The target is arsenate reductase from Flavobterium: MEFLYLSTCSTCKRIMQLLPKHKDLNFRDVKVNPLSLEEVRQLAALSGSFTALINKRSQQFKISGISSKDLTEAQSEQLLVTHYSYLARPILVIDSHIYIGNSSSTVAAMVNKLT

The starting design is an 83-residue minibinder with four helices: GEEEARAEEGLEALKGESEEDLLDDFVLFLRLLMLRRGRSVNPEIFRRLRREGARAFERYKRAHGGASFLDFFREMARILRAQ

A model of the two together, with the target as the first chain:
Amino acid sequence: MEFLYLSTCSTCKRIMQLLPKHKDLNFRDVKVNPLSLEEVRQLAALSGSFTALINKRSQQFKISGISSKDLTEAQSEQLLVTHYSYLARPILVIDSHIYIGNSSSTVAAMVNKLT
Amino acid sequence: GEEEARAEEGLEALKGESEEDLLDDFVLFLRLLMLRRGRSVNPEIFRRLRREGARAFERYKRAHGGASFLDFFREMARILRAQ
């Protein structure tokens, strides 16, 4: 099981402190250890789409005027494999379950799943 | 208008980033514009755009008496969004 995060993200680090300790839980900083194409495809299989993995709050969408809703699956895949900043974070992967983002309901689900 | 206000909001959110991080953010902005125009973008293209962006910023800085990267990014966003 793996927790994907970004060490410069204070929200990610706060959430990491809330998680129950688990000996099999690995923490991965996606800036330092970026996802491969195969890993991105594996996450998309769990989430149901590449677009579900996109960080929709990225400032580049505001600056460009491009809506994330306009991205195709192929375009989302390309963004995700080339730079960590397009990946939503944090992401918890346990077996066949995936939890994406930092909403309170998502964080509660992460904590519950690890308990 | 509202689009320009949102773009400025996005640029202001980048305030305080290092020059290296701003260059990365600029290249990510360029990739979104390329994707909108139906062009695929791979990691090799990202590295090329990063080098070209750095050179373009150096030219801009010489022309504008030491302007910041954020000034450069703001001007390029204004120009390139209009295209």
């Amino acid at each position: 099981m793996e927790f994907l995060y970004l060490s410069t993200c204070s929200t990610c680090k706060r959430i990491m402190q809330l998680l129950p300790k688990h000996k099999d839980l690995n923490f991965r900083d996606v800036k330092v250890n970026p996802l491969s194409l195969e890993e991105v495809r594996q996450l998309a299989a769990l989430s149901g789409s590449f677009t579900a993995l996109i960080n929709k709050r990225s400032q580049q969408f505001k600056i460009s005027g491009i809506s994330s809703k306009d991205l195709t699956e192929a375009q989302s895949e390309q963004l995700l494999v080339t730079h960590y900043s397009y990946l939503a974070r944090p992401i918890l992967v346990i077996d066949s379950h995936i939890y994406i983002g930092n909403s309170s309901s998502t964080v509660a689900a992460m904590v519950n799943k690890l308990t | 208008g509202e689009e320009e206000a949102r773009a400025e909001e996005g640029l202001e959110a980048l305030k305080g980033e290092s020059e290296e991080d701003l260059l990365d953010d600029f290249v990510l902005f360029l990739r979104l514009l390329m994707l909108r125009r139906g062009r695929s973008v791979n990691p090799e293209i990202f590295r090329r755009l990063r080098r070209e962006g750095a050179r373009a910023f150096e030219r801009y800085k010489r022309a504008h008496g030491g302007a910041s990267f954020l000034d450069f990014f703001r001007e390029m966003a204004r120009i390139l969004r209009a295209q």

The site is largely helical. One side runs from target Q59 to I66 and includes the hydrophobic I63. The other runs from target Q75 to Y86, where L79 lies among the more polar Q78, T82 and H83. Binder helix 2 spans both sides, while helices 1 and 4 meet target I63.

Structures and outcomes alike are computed: a prediction, not an assay, decides each verdict. Each round mutates the binder and compares the result with the parent, the best design so far.

## Round 1: positions 7, 32 and 35

The mutations are A to E at position 7, L to F at position 32 and L to N at position 35. In helix 1, A7 rests on target I63. In helix 2, L32 sits against target Q60, F61, L79 and Y86, and L35 against target Q75 and L79.

The combination is predicted to be very harmful, and the binder has no reliable placement. Added polarity or crowding at hydrophobic contacts could be responsible, but the effects cannot be separated.

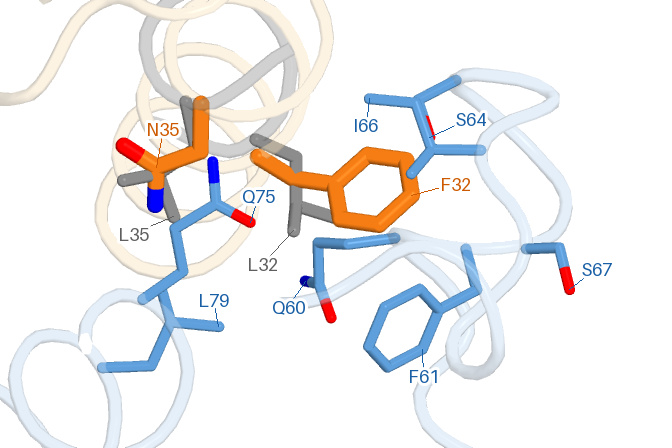
L to F at position 32 and L to N at position 35 are overlaid on the parent's pose, with old side chains gray, new ones orange and target residues, including Q60, F61, Q75 and L79, blue. The close-ups each come from a single predicted structure, whose polar contacts are dashed; a bond that most other predictions lack is treated as absent in the text.

## Round 2: position 35

The only mutation is L to A at position 35, where leucine touches target Q75 and L79.

This variant underperforms badly in silico and finds no convincing binding arrangement. Alanine is probably too short to cover target L79.

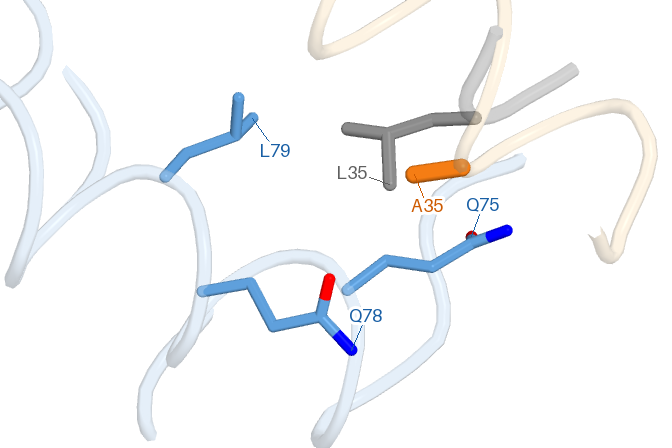
L to A at position 35 is overlaid on the parent's pose beside target Q75, Q78 and L79.

## Round 3: positions 7, 36 and 40

This round combines A to S at position 7, R to A at position 36 and S to A at position 40. A7 contacts target I63, R36 in helix 2 lies against target I66, and the loop residue S40 grazes target Q78.

Together they are predicted to be very harmful, leaving the complex poorly defined. Losing the long arginine side chain over target I66 is one possible cause.

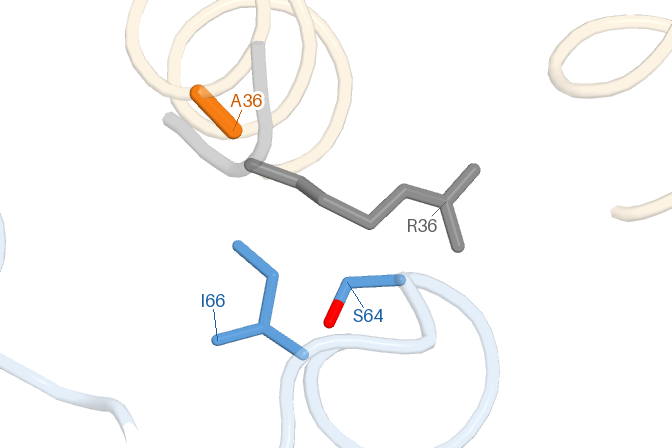
R to A at position 36 is shown with target S64 and I66.

## Round 4: position 43

P to A at position 43 changes a helix 3 residue with no consistent target contact in this parent.

In silico, the variant underperforms by a wide margin and cannot be placed with confidence. The contacts do not explain this. Proline restricts the backbone, so it may help set the geometry where the loop enters helix 3.

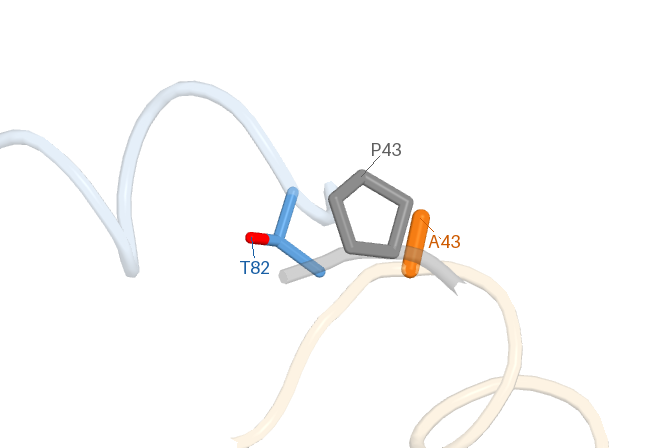
P to A at position 43 is shown with target T82.

## Round 5: position 81

Next comes R to Q at position 81, in helix 4. The arginine hydrogen-bonds to the backbone of target I63 and leans on target S64.

The mutation is predicted to be harmful. Glutamine hydrogen-bonds to the backbones of both residues, but the packing against target S64 is gone. Arginine's reach or charge may be worth more than the added bond.

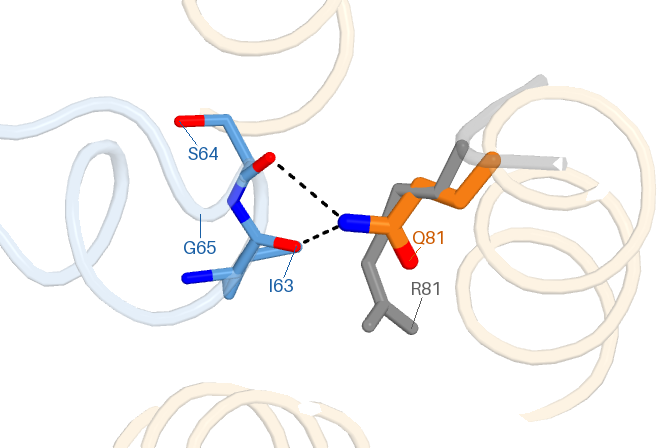
R to Q at position 81 appears beside target I63, S64 and G65.

## Round 6: positions 3, 25 and 35

The mutations are E to I at position 3, D to L at position 25 and L to F at position 35. E3 in helix 1 has no lasting target contact, D25 in helix 2 hydrogen-bonds to target Q60, and L35 meets target Q75 and L79.

The set underperforms severely in silico, with no dependable pose. Leucine cannot make aspartate's side-chain hydrogen bond and phenylalanine needs more room, but neither change is isolated as the cause.

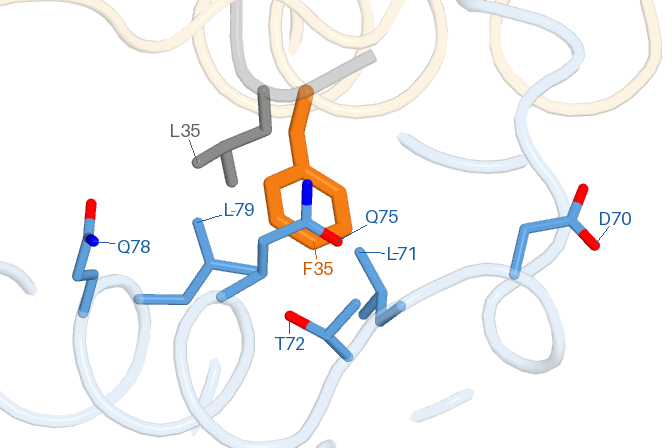
L to F at position 35 is overlaid on the parent's pose near target L71, Q75, Q78 and L79.

## Round 7: position 11

L to M at position 11 replaces a helix 1 leucine that presses against target I63.

Though conservative, the swap is predicted to be very harmful, and the binder's placement becomes uncertain. Hydrophobicity alone seems insufficient: leucine's branched shape may fit here better than flexible methionine.

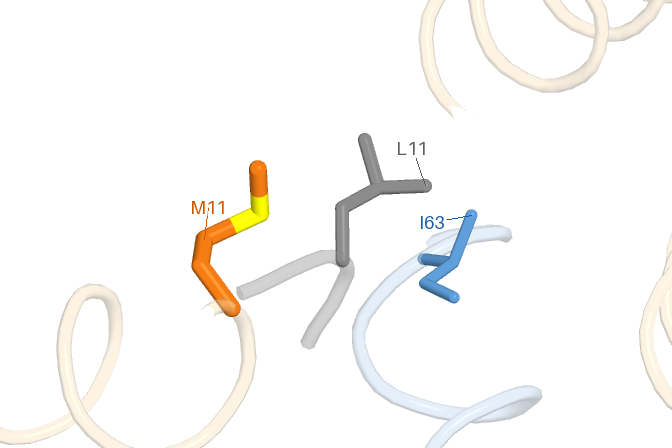
L to M at position 11 is overlaid on the parent's pose next to target I63.

## Round 8: positions 7, 11 and 32

Here A to E at position 7 joins L to R at position 11 and L to H at position 32. A7 and L11 both touch target I63, while L32 contacts target Q60, F61, L79 and Y86.

The variant greatly underperforms the parent in silico, and no credible complex emerges. A likely reason is the cost of removing water from charged or polar groups at hydrophobic contacts.

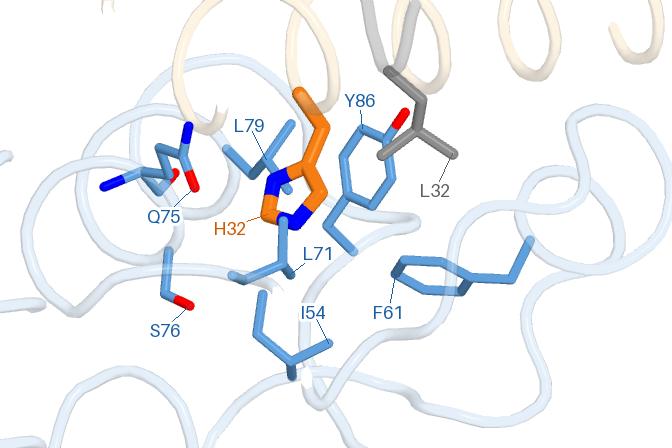
L to H at position 32 is overlaid on the parent's pose among target residues including F61, L79 and Y86.

## Round 9: position 73

F to Q at position 73 exchanges a helix 4 ring lying against target I63 for an amide.

The change is predicted to be very harmful, with no settled binding geometry. The ring probably helps enclose target I63 and may also support the binder's core.

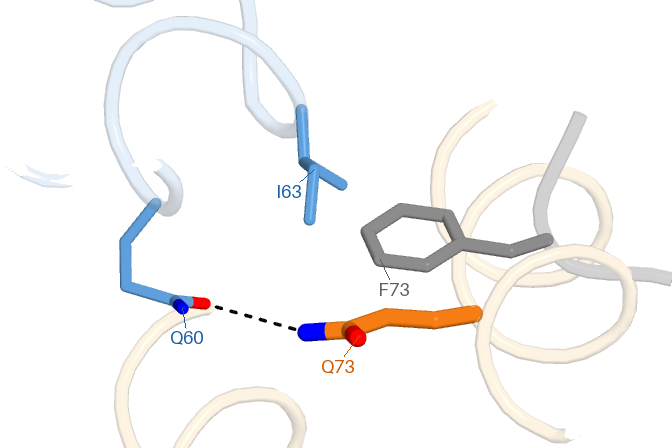
F to Q at position 73 is shown with target Q60 and I63.

## Round 10: positions 27, 28 and 76

The mutations are V to A at position 27, L to M at position 28 and M to R at position 76. L28 in helix 2 contacts target Q60, H83 and Y86, with a backbone hydrogen bond to Y86. Neither V27 beside it nor M76 in helix 4 steadily touches the target.

This variant outperforms the parent in silico, and all three mutations are carried forward. M28 keeps leucine's contacts and reaches target S85, while A27 and R76 stay off the interface. Binder F46 gains contact with target T82, and binder L35 loses target Q75. Methionine may adapt better to this partly polar surface, though the other mutations could contribute through the fold.

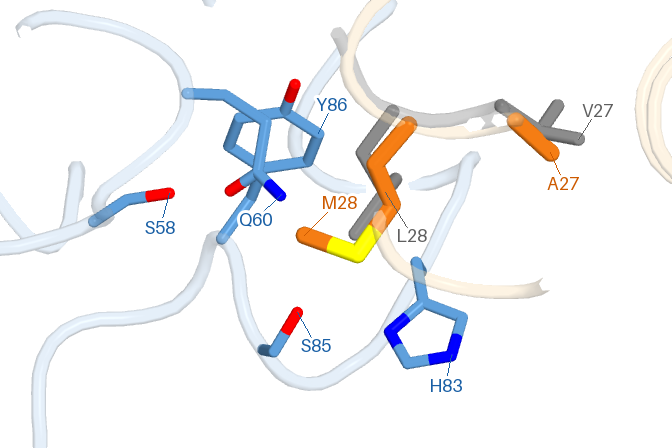
L to M at position 28 and V to A at position 27 appear with target S58, Q60, H83, S85 and Y86.

## Round 11: positions 9, 13 and 31

This round combines E to P at position 9, A to P at position 13 and R to K at position 31. In helix 1, E9 forms a salt bridge with target K62 and A13 touches target Q59. In helix 2, R31 hydrogen-bonds to target Q78 and rests on target T82.

The trio is predicted to be very harmful and yields no trustworthy pose. Proline lacks the backbone hydrogen that a helix needs, so distortion of helix 1 is plausible. The lost salt bridge or the lysine may also matter.

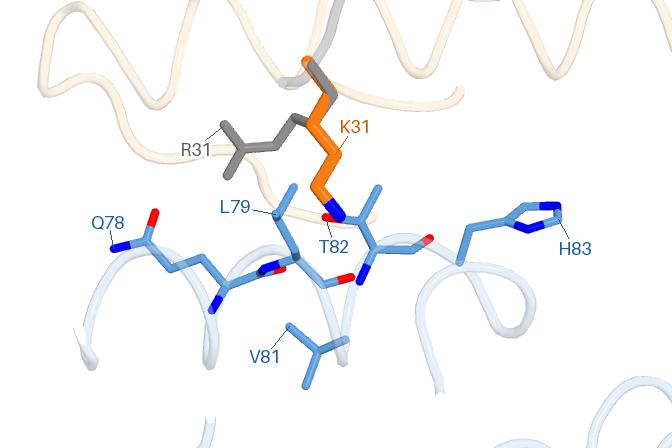
R to K at position 31 is overlaid on the parent's pose near target Q78, L79, T82 and H83.

## Round 12: position 31

R to Q at position 31 is made alone, replacing the arginine that bonds to target Q78 and touches target T82.

The mutation is predicted to be very helpful, and the variant becomes the parent. Q31 both touches and hydrogen-bonds to target T82. Binder L14, L32 and L35 gain contact with target I63, S64 and Q75, respectively, while binder M28 leaves target S85 and binder L32 leaves target I66. The shorter, neutral amide probably suits the threonine and lets the surrounding interface settle.

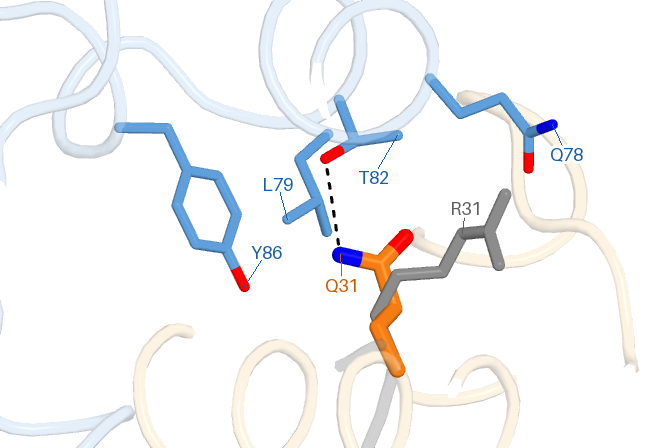
R to Q at position 31 is shown with target Q78, L79, T82 and Y86.

## Round 13: position 40

S to Q at position 40 lengthens a loop residue that only brushes target Q78.

It is predicted to be harmless but brings no gain, so the parent stays. Q40 now lies against target Q78, a polar contact that may offer little over contact with water.

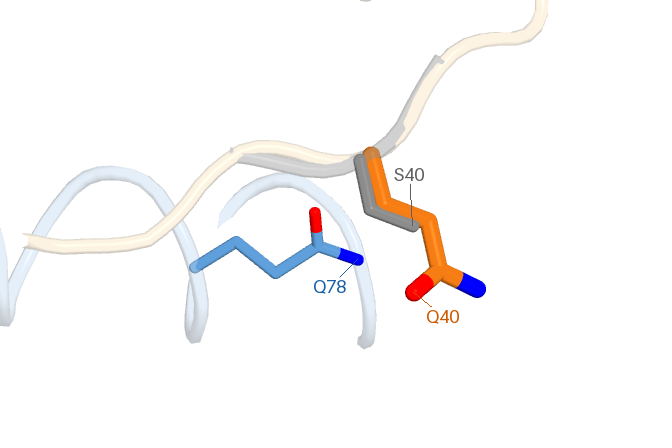
S to Q at position 40 appears beside target Q78.

## Round 14: position 10

G to A at position 10 adds a methyl group in helix 1, where glycine skims target Q59, K62 and I63.

The variant roughly matches the parent in silico and is not kept. A10 makes fuller contact with those residues, and binder R36 gains a hydrogen bond to the backbone of target S64. There appears to be room for a methyl group, but little need for it.

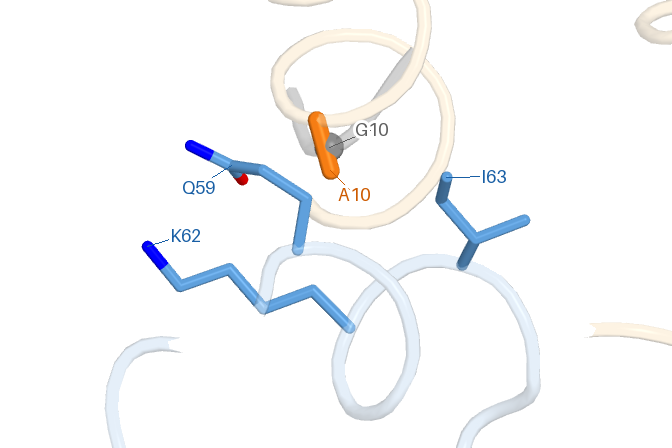
G to A at position 10 is shown with target Q59, K62 and I63.

## Round 15: position 25

D to S at position 25 shortens a residue that has both backbone and side-chain hydrogen bonding with target Q60.

The change is predicted to be harmless, and the parent is retained. S25 makes only glancing contact with target Q60, suggesting that those bonds contribute little on balance.

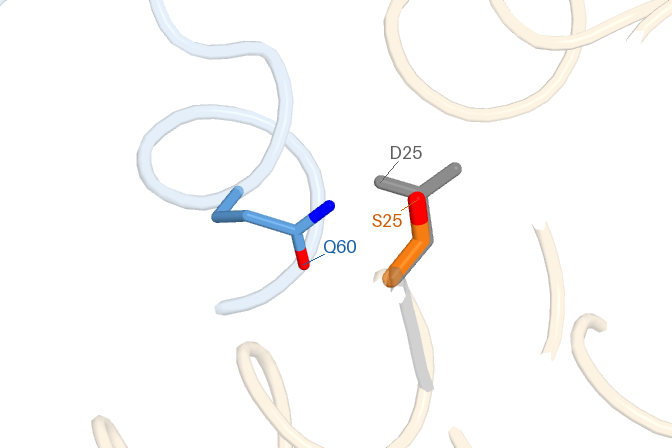
D to S at position 25 appears beside target Q60.

## Round 16: position 6

R to H at position 6 alters a helix 1 residue that scarcely reaches target K62.

Performance in silico is essentially unchanged, and the mutation is left behind. H6 is just as marginal a contact, as might be expected at the rim of an interface.

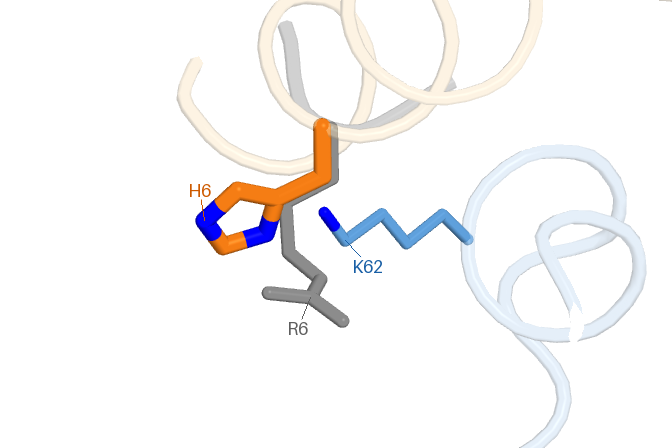
R to H at position 6 is shown with target K62.

## Round 17: positions 3, 24 and 35

The mutations are E to S at position 3, D to M at position 24 and L to Y at position 35. In this parent, E3 grazes target S64 and G65, D24 in helix 2 touches and hydrogen-bonds to target H83, and L35 meets target Q75 and L79.

The set is predicted to be harmless, without benefit, and is not adopted. Y35 keeps leucine's contacts and adds packing and a hydrogen bond with target Q78. M24 touches target H83 without bonding, and S3 leaves the interface. Binder Q31 shifts its packing from target T82 to L79, while binder D25 and M28 each lose a hydrogen bond. Gains may offset losses. Since a ring fits at position 35 here, bulk alone is a doubtful explanation for round 6.

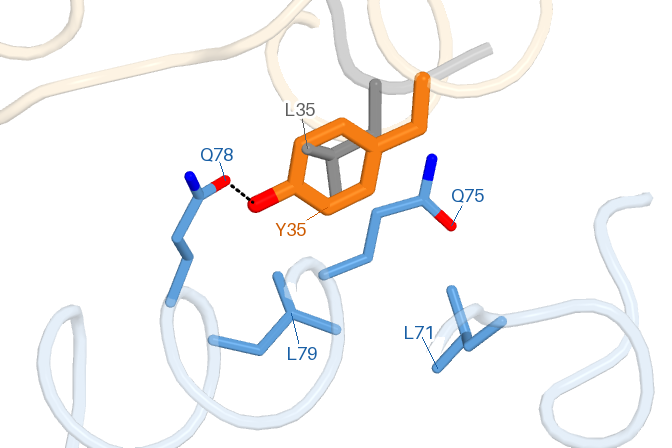
L to Y at position 35 appears with target L71, Q75, Q78 and L79.

## Round 18: positions 36, 41 and 73

Here R to W at position 36 joins V to A at position 41 and F to M at position 73. R36 lies on target I66, the loop residue V41 touches target Q78 and makes a backbone hydrogen bond with it, and F73 contacts target I63.

The variant underperforms heavily in silico. W36 keeps target I66 and reaches target D70, A41 retains only the backbone bond, and M73 hardly meets target I63. Weaker packing at target I63 and Q78 is a plausible cause, though no mutation is isolated.

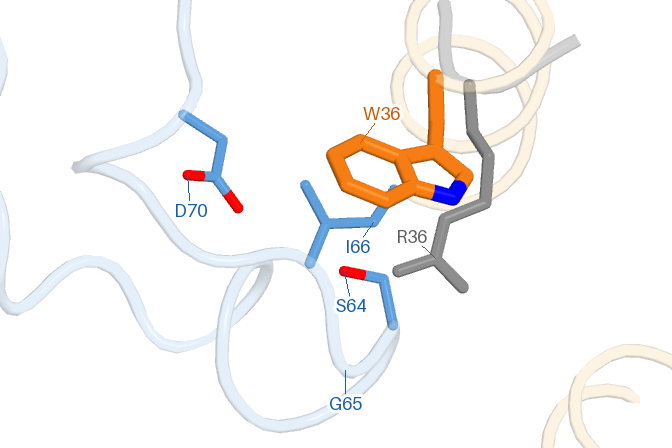
R to W at position 36 is shown with target S64, G65, I66 and D70.

## Round 19: position 73

F to Q at position 73 is now made in the current parent, where the ring still rests on target I63.

Once again it is predicted to be very harmful. Q73 only brushes target Q60 and I63. Binder M28 and F29 lose backbone hydrogen bonds with target Y86 and Q60, respectively, and binder F46 loses target H83. New contacts from binder R6 to target K62 and binder Q31 to target L79 do not compensate. The ring seems to brace the interface well beyond its own contact.

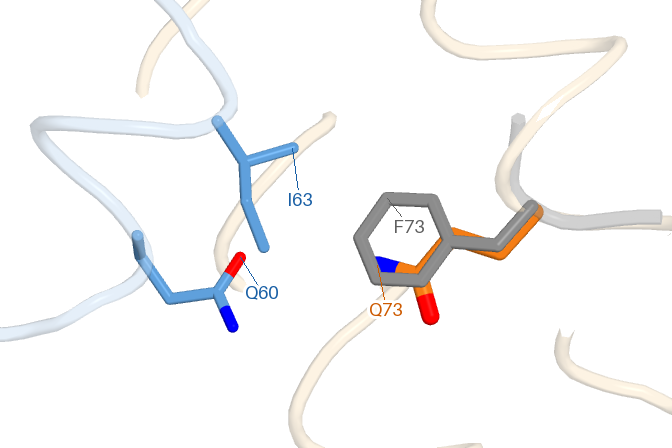
F to Q at position 73 appears beside target Q60 and I63.

## The best design

The round 12 variant is the best overall and far outperforms the starting design in silico. It carries V to A at position 27, L to M at position 28, R to Q at position 31 and M to R at position 76.

Its sequence is: GEEEARAEEGLEALKGESEEDLLDDFAMFLQLLMLRRGRSVNPEIFRRLRREGARAFERYKRAHGGASFLDFFRERARILRAQ

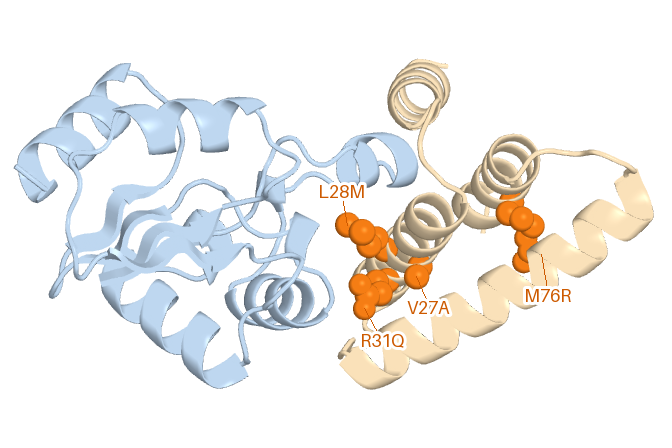
The whole final complex has the target in pale blue, the binder in pale orange and the side chains that differ from the start as orange spheres.

## What this target wants

The predictions favor a well-fitted hydrophobic surround for target I63, built from binder A7, L11, L14, F29 and F73. Single mutations support leucine over methionine at position 11, phenylalanine over glutamine at position 73, and arginine over glutamine at nearby position 81.

Along binder helix 2, the clearest predicted gain comes from a neutral glutamine at position 31, bonded to target T82. Position 35 appears to need a substantial side chain over target L79, with leucine sufficient and tyrosine tolerated in combination. Hydrophobic M28 and L32 occupy the middle of the interface, although neither position is tested alone. Binder positions 6, 10, 25 and 40 each accept a substitution with little predicted effect.

The predictions argue against trimming position 35 to alanine, making position 73 polar or replacing binder P43. Less directly, combined mutations warn against prolines within helix 1 and charged or polar groups at positions 7, 11 and 32. Overall, they favor preserving the hydrophobic fit around target I63 and L79 while tuning the polar contact with target T82.